# Side-chain changes in a minibinder against a putative nucleotidyltransferase

The target was a putative nucleotidyltransferase from Pseudomonadota, possibly a single domain of it.

Target sequence: MTFDITTYHFYQKLIQLPFVEKIILFGSRANGTFRPKSDIDIAIFCPSADTYQWNEVLNIIEDADTLLSIDCINLNDLPSNSSLKATIEANGIVIYEKIKS

Starting binder sequence: SREHERLLRRLLALVEAMLAAIERWRESRRRSRRPPTPHQEQVAAEAAIVQKQLLELRDVLRNRPGEVSYEDAQAFYRNISRALRFLEQQQ

Computed backbone of the complex, before any changes:
């Protein structure tokens, strides 16, 4: 088991952000000719995040403590009818969910 | 386009730099007398994955560069640049 995202420092930084409510691990390799594909695919649910707060997420990803490539998606930016959103909801694994009060 | 060709050349150079950096990191680990930390073990596993990807990309860039679109080259460049920066911090 060499792929446990919860052990990375970038994951720990993300879950400390008060506006991050859920992180969903998803993944699909693009089938086709030679194209970039992410090693780590995460979607973040942060419905109250503004542009500055989302940029805070992107900065954490930019400085991630891994050689692997990361695709980090703001779930709120996806249209409700998108096939990607449907795939994330159907096949994704929730790796963080903020405890509601 | 001329921008695309320049980007492909820069990307190939970056790929070769990253492959060399992986090898320097592995050599440094081999010379160390200390056992590897869990983080170093994780980086070693990641390096094996990334090296395979880079060797494939290098072959395409050397022999079939037209198969890499401008958008894909930009994505590769960004991803590899980030990875190289992280790896250099491990030294």
């Amino acid at each position: 088991m060499t792929f446990d995202i919860t052990t990375y420092h970038f994951y720990q930084k993300l879950i400390q952000l008060p506006f991050v409510e859920k992180i969903i691990l998803f993944g699909s390799r693009a089938n086709g000719t030679f194209r970039p594909k992410s090693d780590i695919d995460i979607a973040i649910f942060c419905p109250s995040a503004d542009t500055y707060q989302w940029n805070e997420v992107l900065n954490i990803i930019e400085d991630a403590d891994t050689l692997l490539s990361i695709d980090c998606i703001n779930l709120n930016d996806l249209p409700s009818n998108s096939s990607l959103k449907a795939t994330i909801e159907a096949n994704g694994i929730v790796i963080y969910e903020k405890i509601k009060s | 386009s001329r921008e695309h060709e320049r980007l492909l050349r820069r990307l190939l150079a970056l790929v070769e730099a990253m492959l060399a950096a992986i090898e320097r990191w592995r050599e440094s680990r081999r010379r160390s007398r200390r056992p590897p930390t869990p983080h170093q073990e994780q980086v070693a596993a990641e390096a094996a994955i990334v090296q395979k990807q880079l060797l494939e990309l290098r072959d395409v860039l050397r022999n079939r560069p037209g198969e890499v679109s401008y958008e894909d080259a930009q994505a590769f460049y960004r991803n590899i640049s980030r990875a190289l920066r992280f790896l250099e911090q491990q030294q």

Every structure and binding outcome described here was computed rather than measured.

## 1. I49->L + R82->K

The mutant I49->L + R82->K had lower predicted affinity than the starting design, which remained the working design. On binder helix 2, I49 had packed against target L68, whereas leucine only grazed L68 and D39. On helix 3, R82 had hydrogen-bonded to the target backbone at A64, T66 and L68, but lysine kept only the packing against E62. Its single amine probably could not replace arginine's broad guanidinium group, although either change may have contributed.

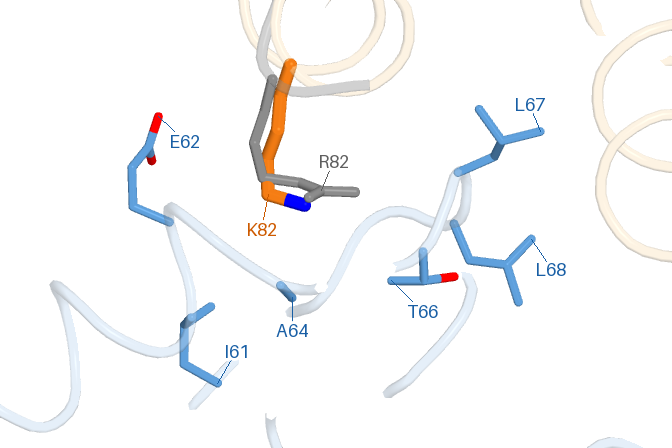
R82->K near target E62, A64, T66 and L68, with the old side chain in gray, the new one in orange and target residues in blue. Each close-up shows one of several predicted models, with close polar atoms joined by dashes; a bond that most other predictions lack is treated as absent in the text.

## 2. V43->L + V60->M

V43->L + V60->M was expected to bind more strongly and became the working design. Both positions lay on helix 2. Leucine packed against target L67, which V43 had scarcely reached, while methionine kept valine's contact with target F34. Binder Q42 and I49 also gained packing against target F3. Better burial of L67 was a plausible cause, but the changes were not separated.

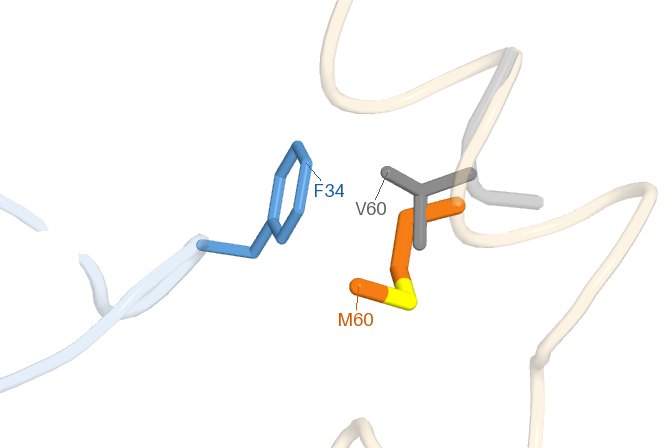
V60->M beside target F34.

## 3. E46->N + F86->T

E46->N + F86->T amounted to a large downgrade in predicted binding. No reliable pose emerged, so the new contacts were unknown. E46, on helix 2, had hydrogen-bonded to target Y8, T66 and the L67 backbone, while F86, on helix 3, had covered target D65, T66 and L67. Shortening both probably left this loop poorly held.

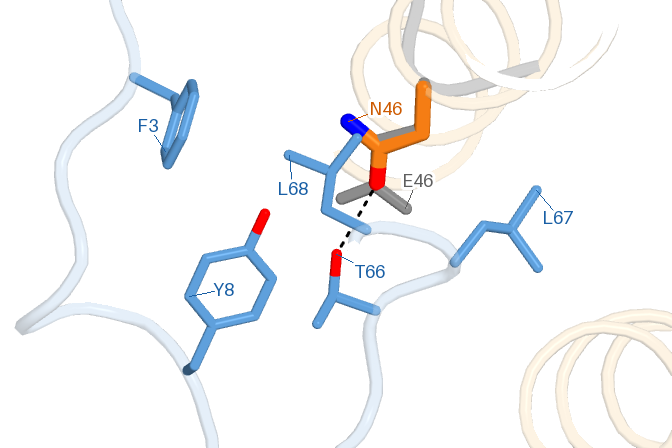
E46->N with target F3, Y8, T66, L67 and L68.

## 4. Q42->I + R82->K

The binder bearing Q42->I + R82->K was modelled to engage the target less tightly than the working design. On helix 2, Q42 had packed against target F3 and hydrogen-bonded to Y8; nonpolar isoleucine only brushed Y8. K82 again lacked arginine's bonds to the target backbone, so both changes removed polar contacts.

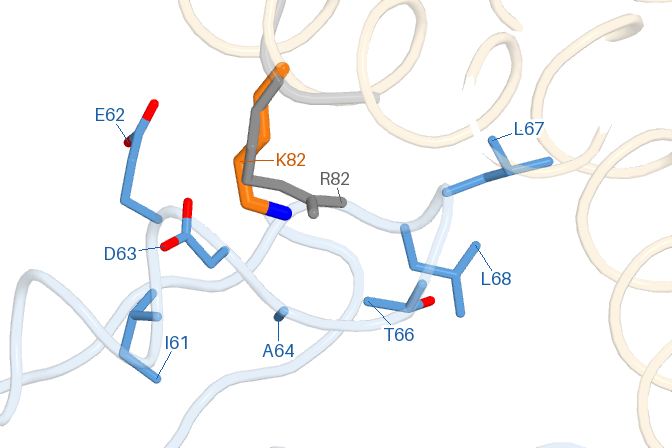
R82->K beside the target segment from I61 to L68.

## 5. R82->S + R85->M

The predicted interaction suffered greatly with R82->S + R85->M. Neither replacement held a stable target contact. Besides the bonds of R82, the binder lost those of its helix 3 neighbor R85, which had formed a salt bridge with target E62 and a hydrogen bond to its backbone. New packing of binder Q42 and E46 against target Y8 apparently could not compensate.

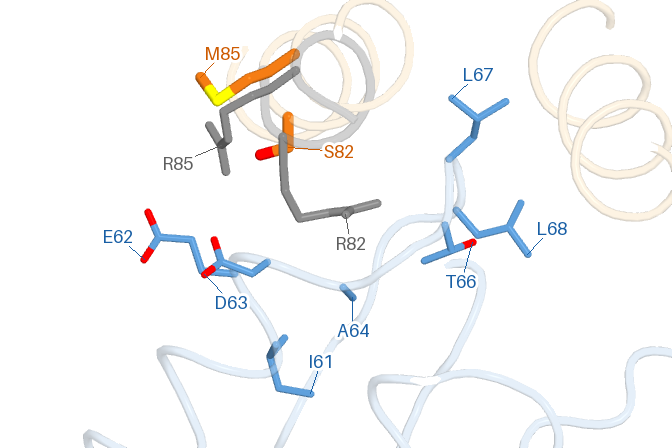
R82->S + R85->M near target E62, A64, T66 and L68.

## 6. E56->K

The mutant E56->K roughly matched the working design in predicted affinity and was not retained. Both side chains packed against target F34 from helix 2. Tolerance of the charge reversal suggested that this contact relied on their aliphatic stems, or mattered little.

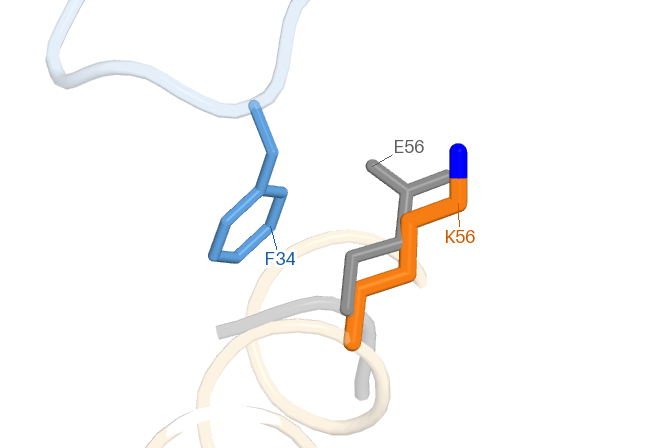
E56->K beside target F34.

## 7. Q42->F + R82->V

Q42->F + R82->V was expected to bind far more weakly than the working design. Phenylalanine lost glutamine's contacts with target F3 and Y8 and only skimmed T7. Valine, short and without a side-chain hydrogen-bond donor, made no lasting contact. Binder R85 also lost its bond to the target E62 backbone, hinting that the disruption spread along helix 3.

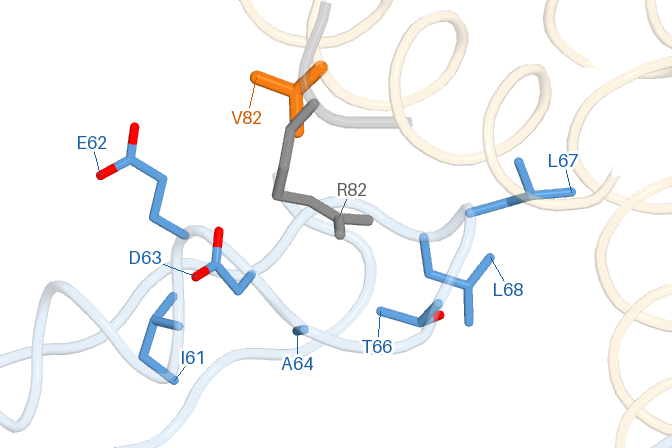
R82->V with target E62, A64, T66 and L68.

## 8. E46->S + L87->F

E46->S + L87->F represented a severe setback for predicted binding, and the mutant could not be placed with confidence. Serine was probably too short to reproduce glutamate's bonds to target Y8, T66 and L67. On helix 3, L87 had packed against target L67, where a bulkier ring may have fitted poorly.

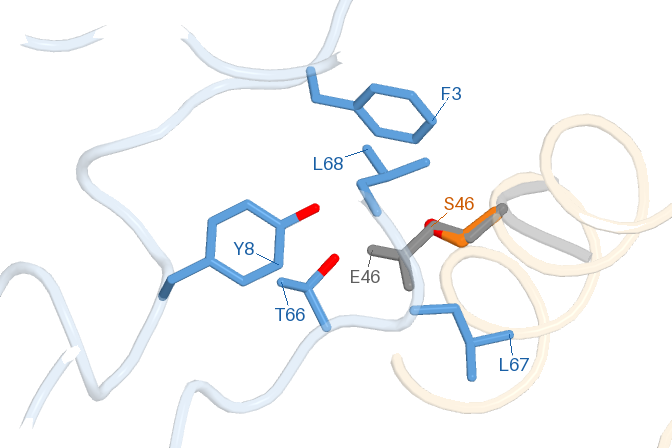
E46->S, with the mutant laid onto the earlier design's pose, near target F3, Y8, T66, L67 and L68.

## 9. M18->A + N79->F

With M18->A + N79->F, the binder was predicted to hold the target less tightly than the working design. Alanine removed a marginal contact between helix 1 and target L67. On helix 3, phenylalanine extended the packing of N79 from target S69 to S38 and I70 as well. However, binder Q42 and I49 lost target F3, and binder F76 lost target R35. The local gain may have come at the expense of fit elsewhere.

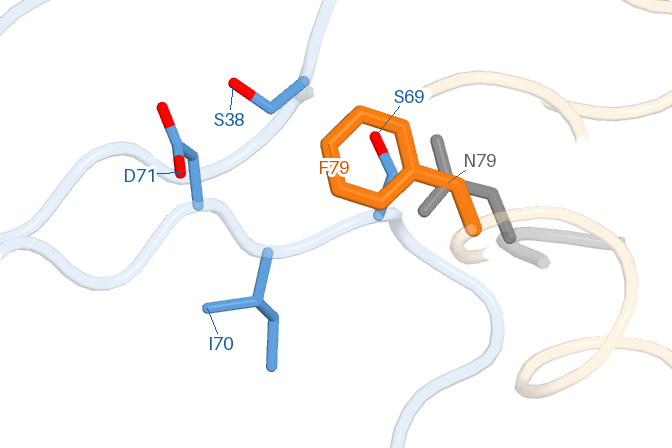
N79->F among target S38, S69, I70 and D71.

## 10. F86->Y

The computed interaction benefited from F86->Y, which entered the working design. Tyrosine still packed against target D65 and T66 but no longer against L67, and binder F76 lost its contact with target R35. A hydroxyl might suit this polar part of the loop, but no new hydrogen bond appeared, and the contacts did not explain the gain.

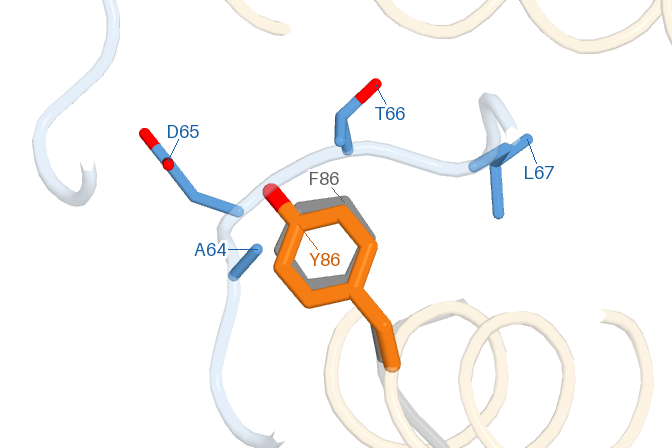
F86->Y beside target A64, D65, T66 and L67.

## 11. Q42->R + I49->A

The mutant Q42->R + I49->A had higher predicted affinity and became the working design. Q42 had hydrogen-bonded to and packed against target Y8. Arginine kept that packing, hydrogen-bonded to T7 instead and added a salt bridge with D65. Alanine gave up isoleucine's contacts with target F3 and L68, while binder N79 gained a bond to the target I70 backbone. The new charge pair was an attractive explanation, although the smaller residue 49 may also have helped the helices settle.

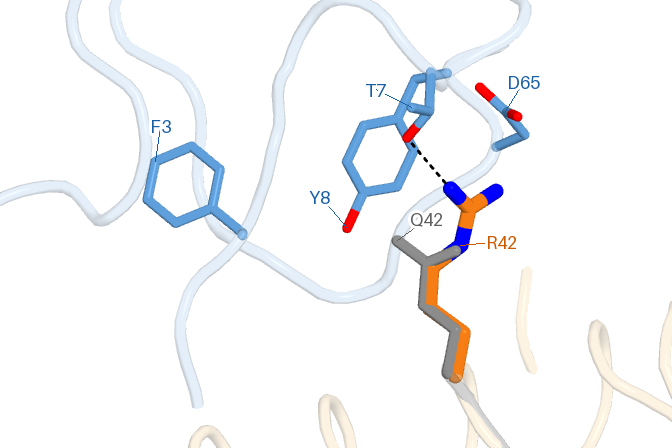
Q42->R with target F3, T7, Y8 and D65.

## 12. R42->L + A83->E

R42->L + A83->E was expected to bind much more weakly than the working design. Leucine traded arginine's contacts with target T7, Y8 and D65 for packing against F3. On helix 3, residue 83 still touched target L67, but now placed a larger, charged group beside that hydrophobic side chain, probably an unfavorable pairing. The binder shifted position, and its N79 lost the bond to target I70.

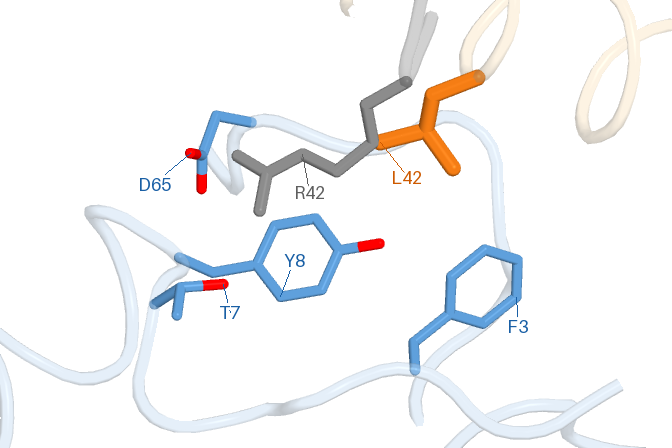
R42->L with target F3, T7, Y8 and D65.

## 13. E71->Q

E71->Q was essentially neutral for predicted binding and was not carried forward. Neither side chain at this helix 3 position contacted the target consistently, which probably explained why removing the charge mattered little.

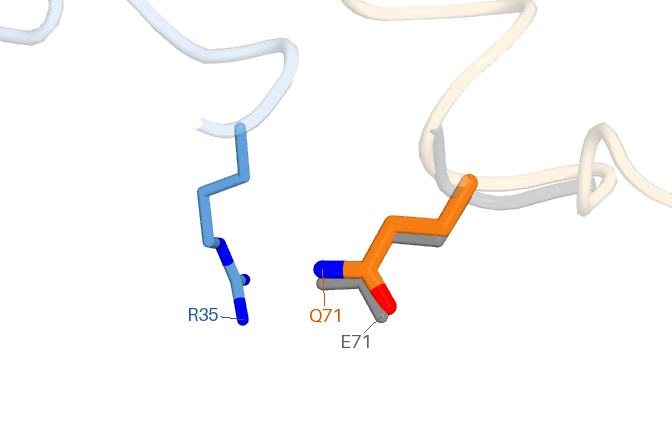
E71->Q with target R35.

## 14. R42->Q + M60->V

The binder bearing R42->Q + M60->V, both returns to starting residues, was modelled to bind less tightly than the working design. Glutamine restored the hydrogen bond to target Y8 but lost the links to T7 and D65. Binder E46, V50 and N79 also lost contacts with target Y8, L68 and I70, respectively. Neither residue at position 60 now held the target steadily, making position 42 the likelier, though unproven, cause.

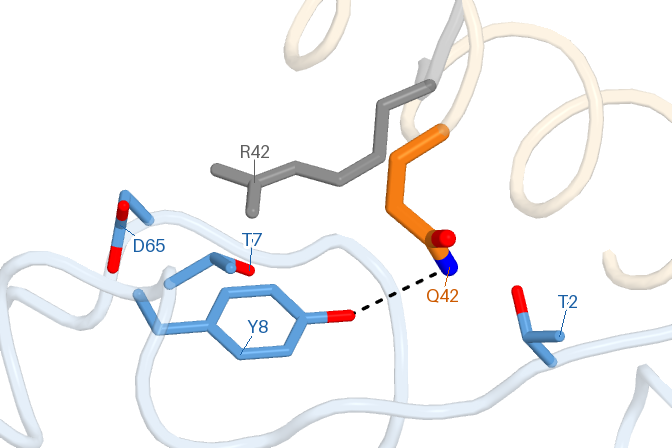
R42->Q with target T2, T7, Y8 and D65.

## 15. E46->D

The predicted interaction suffered sharply with E46->D. Aspartate kept the hydrogen bonds to target Y8 and T66 and the packing against L67 and L68, but lost the L67 backbone bond and the packing against Y8 and T66. Binder R42 also lost its salt bridge with target D65, and binder A45 its contact with target M1. Because charge was conserved, this single change suggested that glutamate's reach, longer by one methylene, was critical.

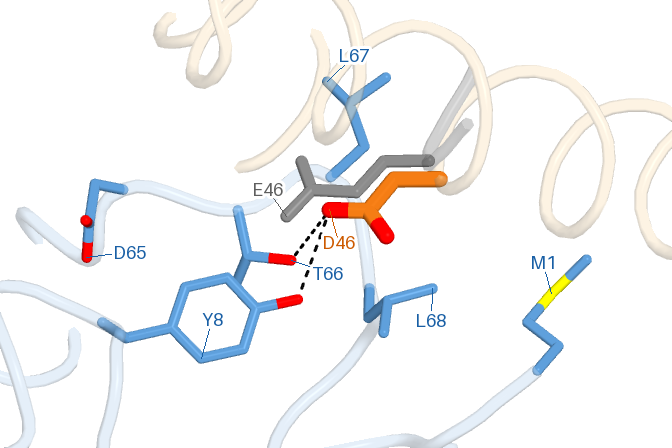
E46->D with target Y8, D65, T66, L67 and L68.

## 16. E46->R + A83->G

E46->R + A83->G greatly lowered predicted affinity relative to the working design and gave no trustworthy pose. Arginine put a bulky hydrogen-bond donor where glutamate had accepted bonds from target Y8, T66 and the L67 backbone, a likely mismatch. Glycine removed the methyl group that had touched target L67 and may also have loosened helix 3.

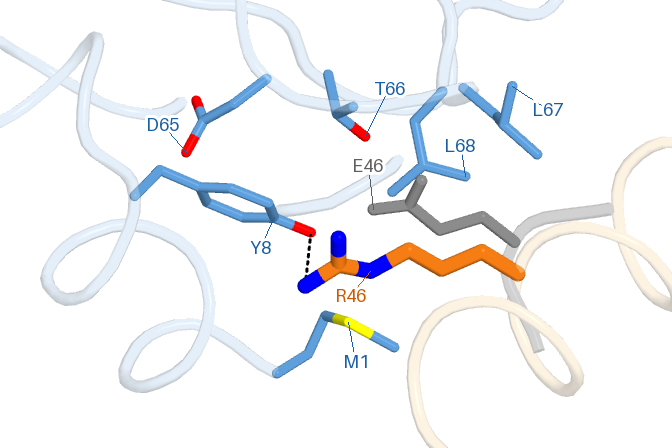
E46->R with target Y8, D65, T66, L67 and L68.

## 17. D72->N + R82->V

D72->N + R82->V was expected to bind far more weakly than the working design. On helix 3, asparagine packed against target R35 and P36, where aspartate had only grazed P36, and binder A75 and F76 gained contacts nearby. Valine, however, lost all the contacts of R82. The R85 salt bridge to target E62 disappeared, as did binder contacts from V50 to target L68 and from N79 to target I70. Extra packing around P36 apparently could not offset these losses.

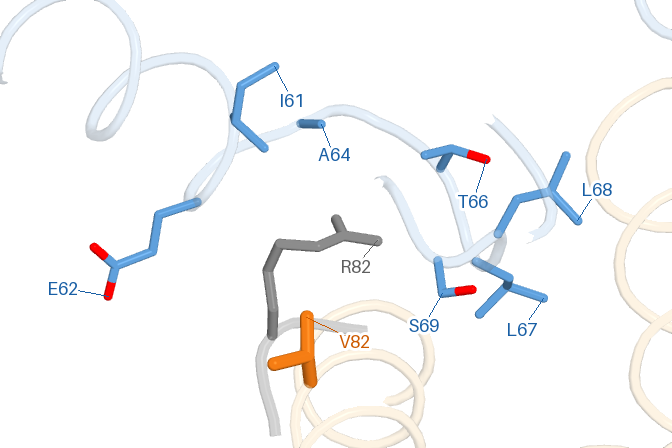
R82->V with target E62, A64, T66, L68 and S69.

## The best design and what the target favors

The best design was mutant 11, which carried Q42->R + V43->L + I49->A + V60->M + F86->Y relative to the start. Its predicted binding was far stronger than that of the starting design, and its interface was modelled with confidence.

Final binder sequence: SREHERLLRRLLALVEAMLAAIERWRESRRRSRRPPTPHQERLAAEAAAVQKQLLELRDMLRNRPGEVSYEDAQAFYRNISRALRYLEQQQ

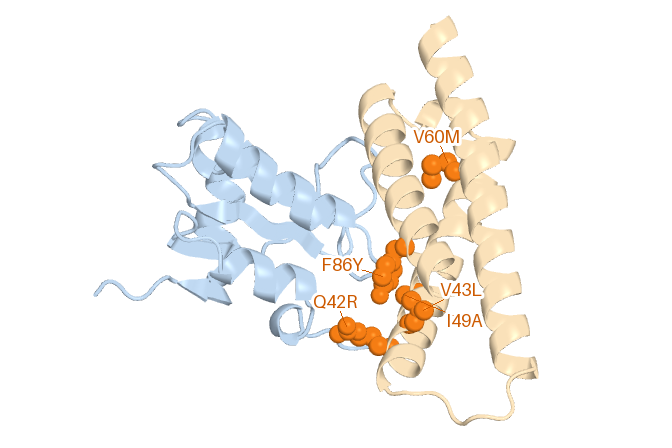
The whole final complex, with the target in pale blue, the binder in pale orange and side chains that differ from the start as orange spheres.

The predictions favored a binder that held the target's A64 to L68 loop between helices 2 and 3. Glutamate at binder position 46 accepted hydrogen bonds from target Y8, T66 and the L67 backbone, and arginine at 82 donated them to the loop backbone. Every mutant altering either fared worse, although only E46->D was tested alone. Binder R42 and R85 complemented the acidic target residues D65 and E62.

Around these anchors, the favored design placed nonpolar L43, V50, A83 and L87 against target L67, and tyrosine at 86 over target D65 and T66. Binder Q53 and N79 added hydrogen bonds to target D39 and the I70 backbone. Binder positions 56 and 71 tolerated altered charge, and alanine sufficed at 49 alongside R42. The predictions argued against shortening or replacing E46 and R82 and, less directly, against a hydrophobic residue at 42, a charge at 83, or peripheral packing gained at the cost of the central hydrogen bonds.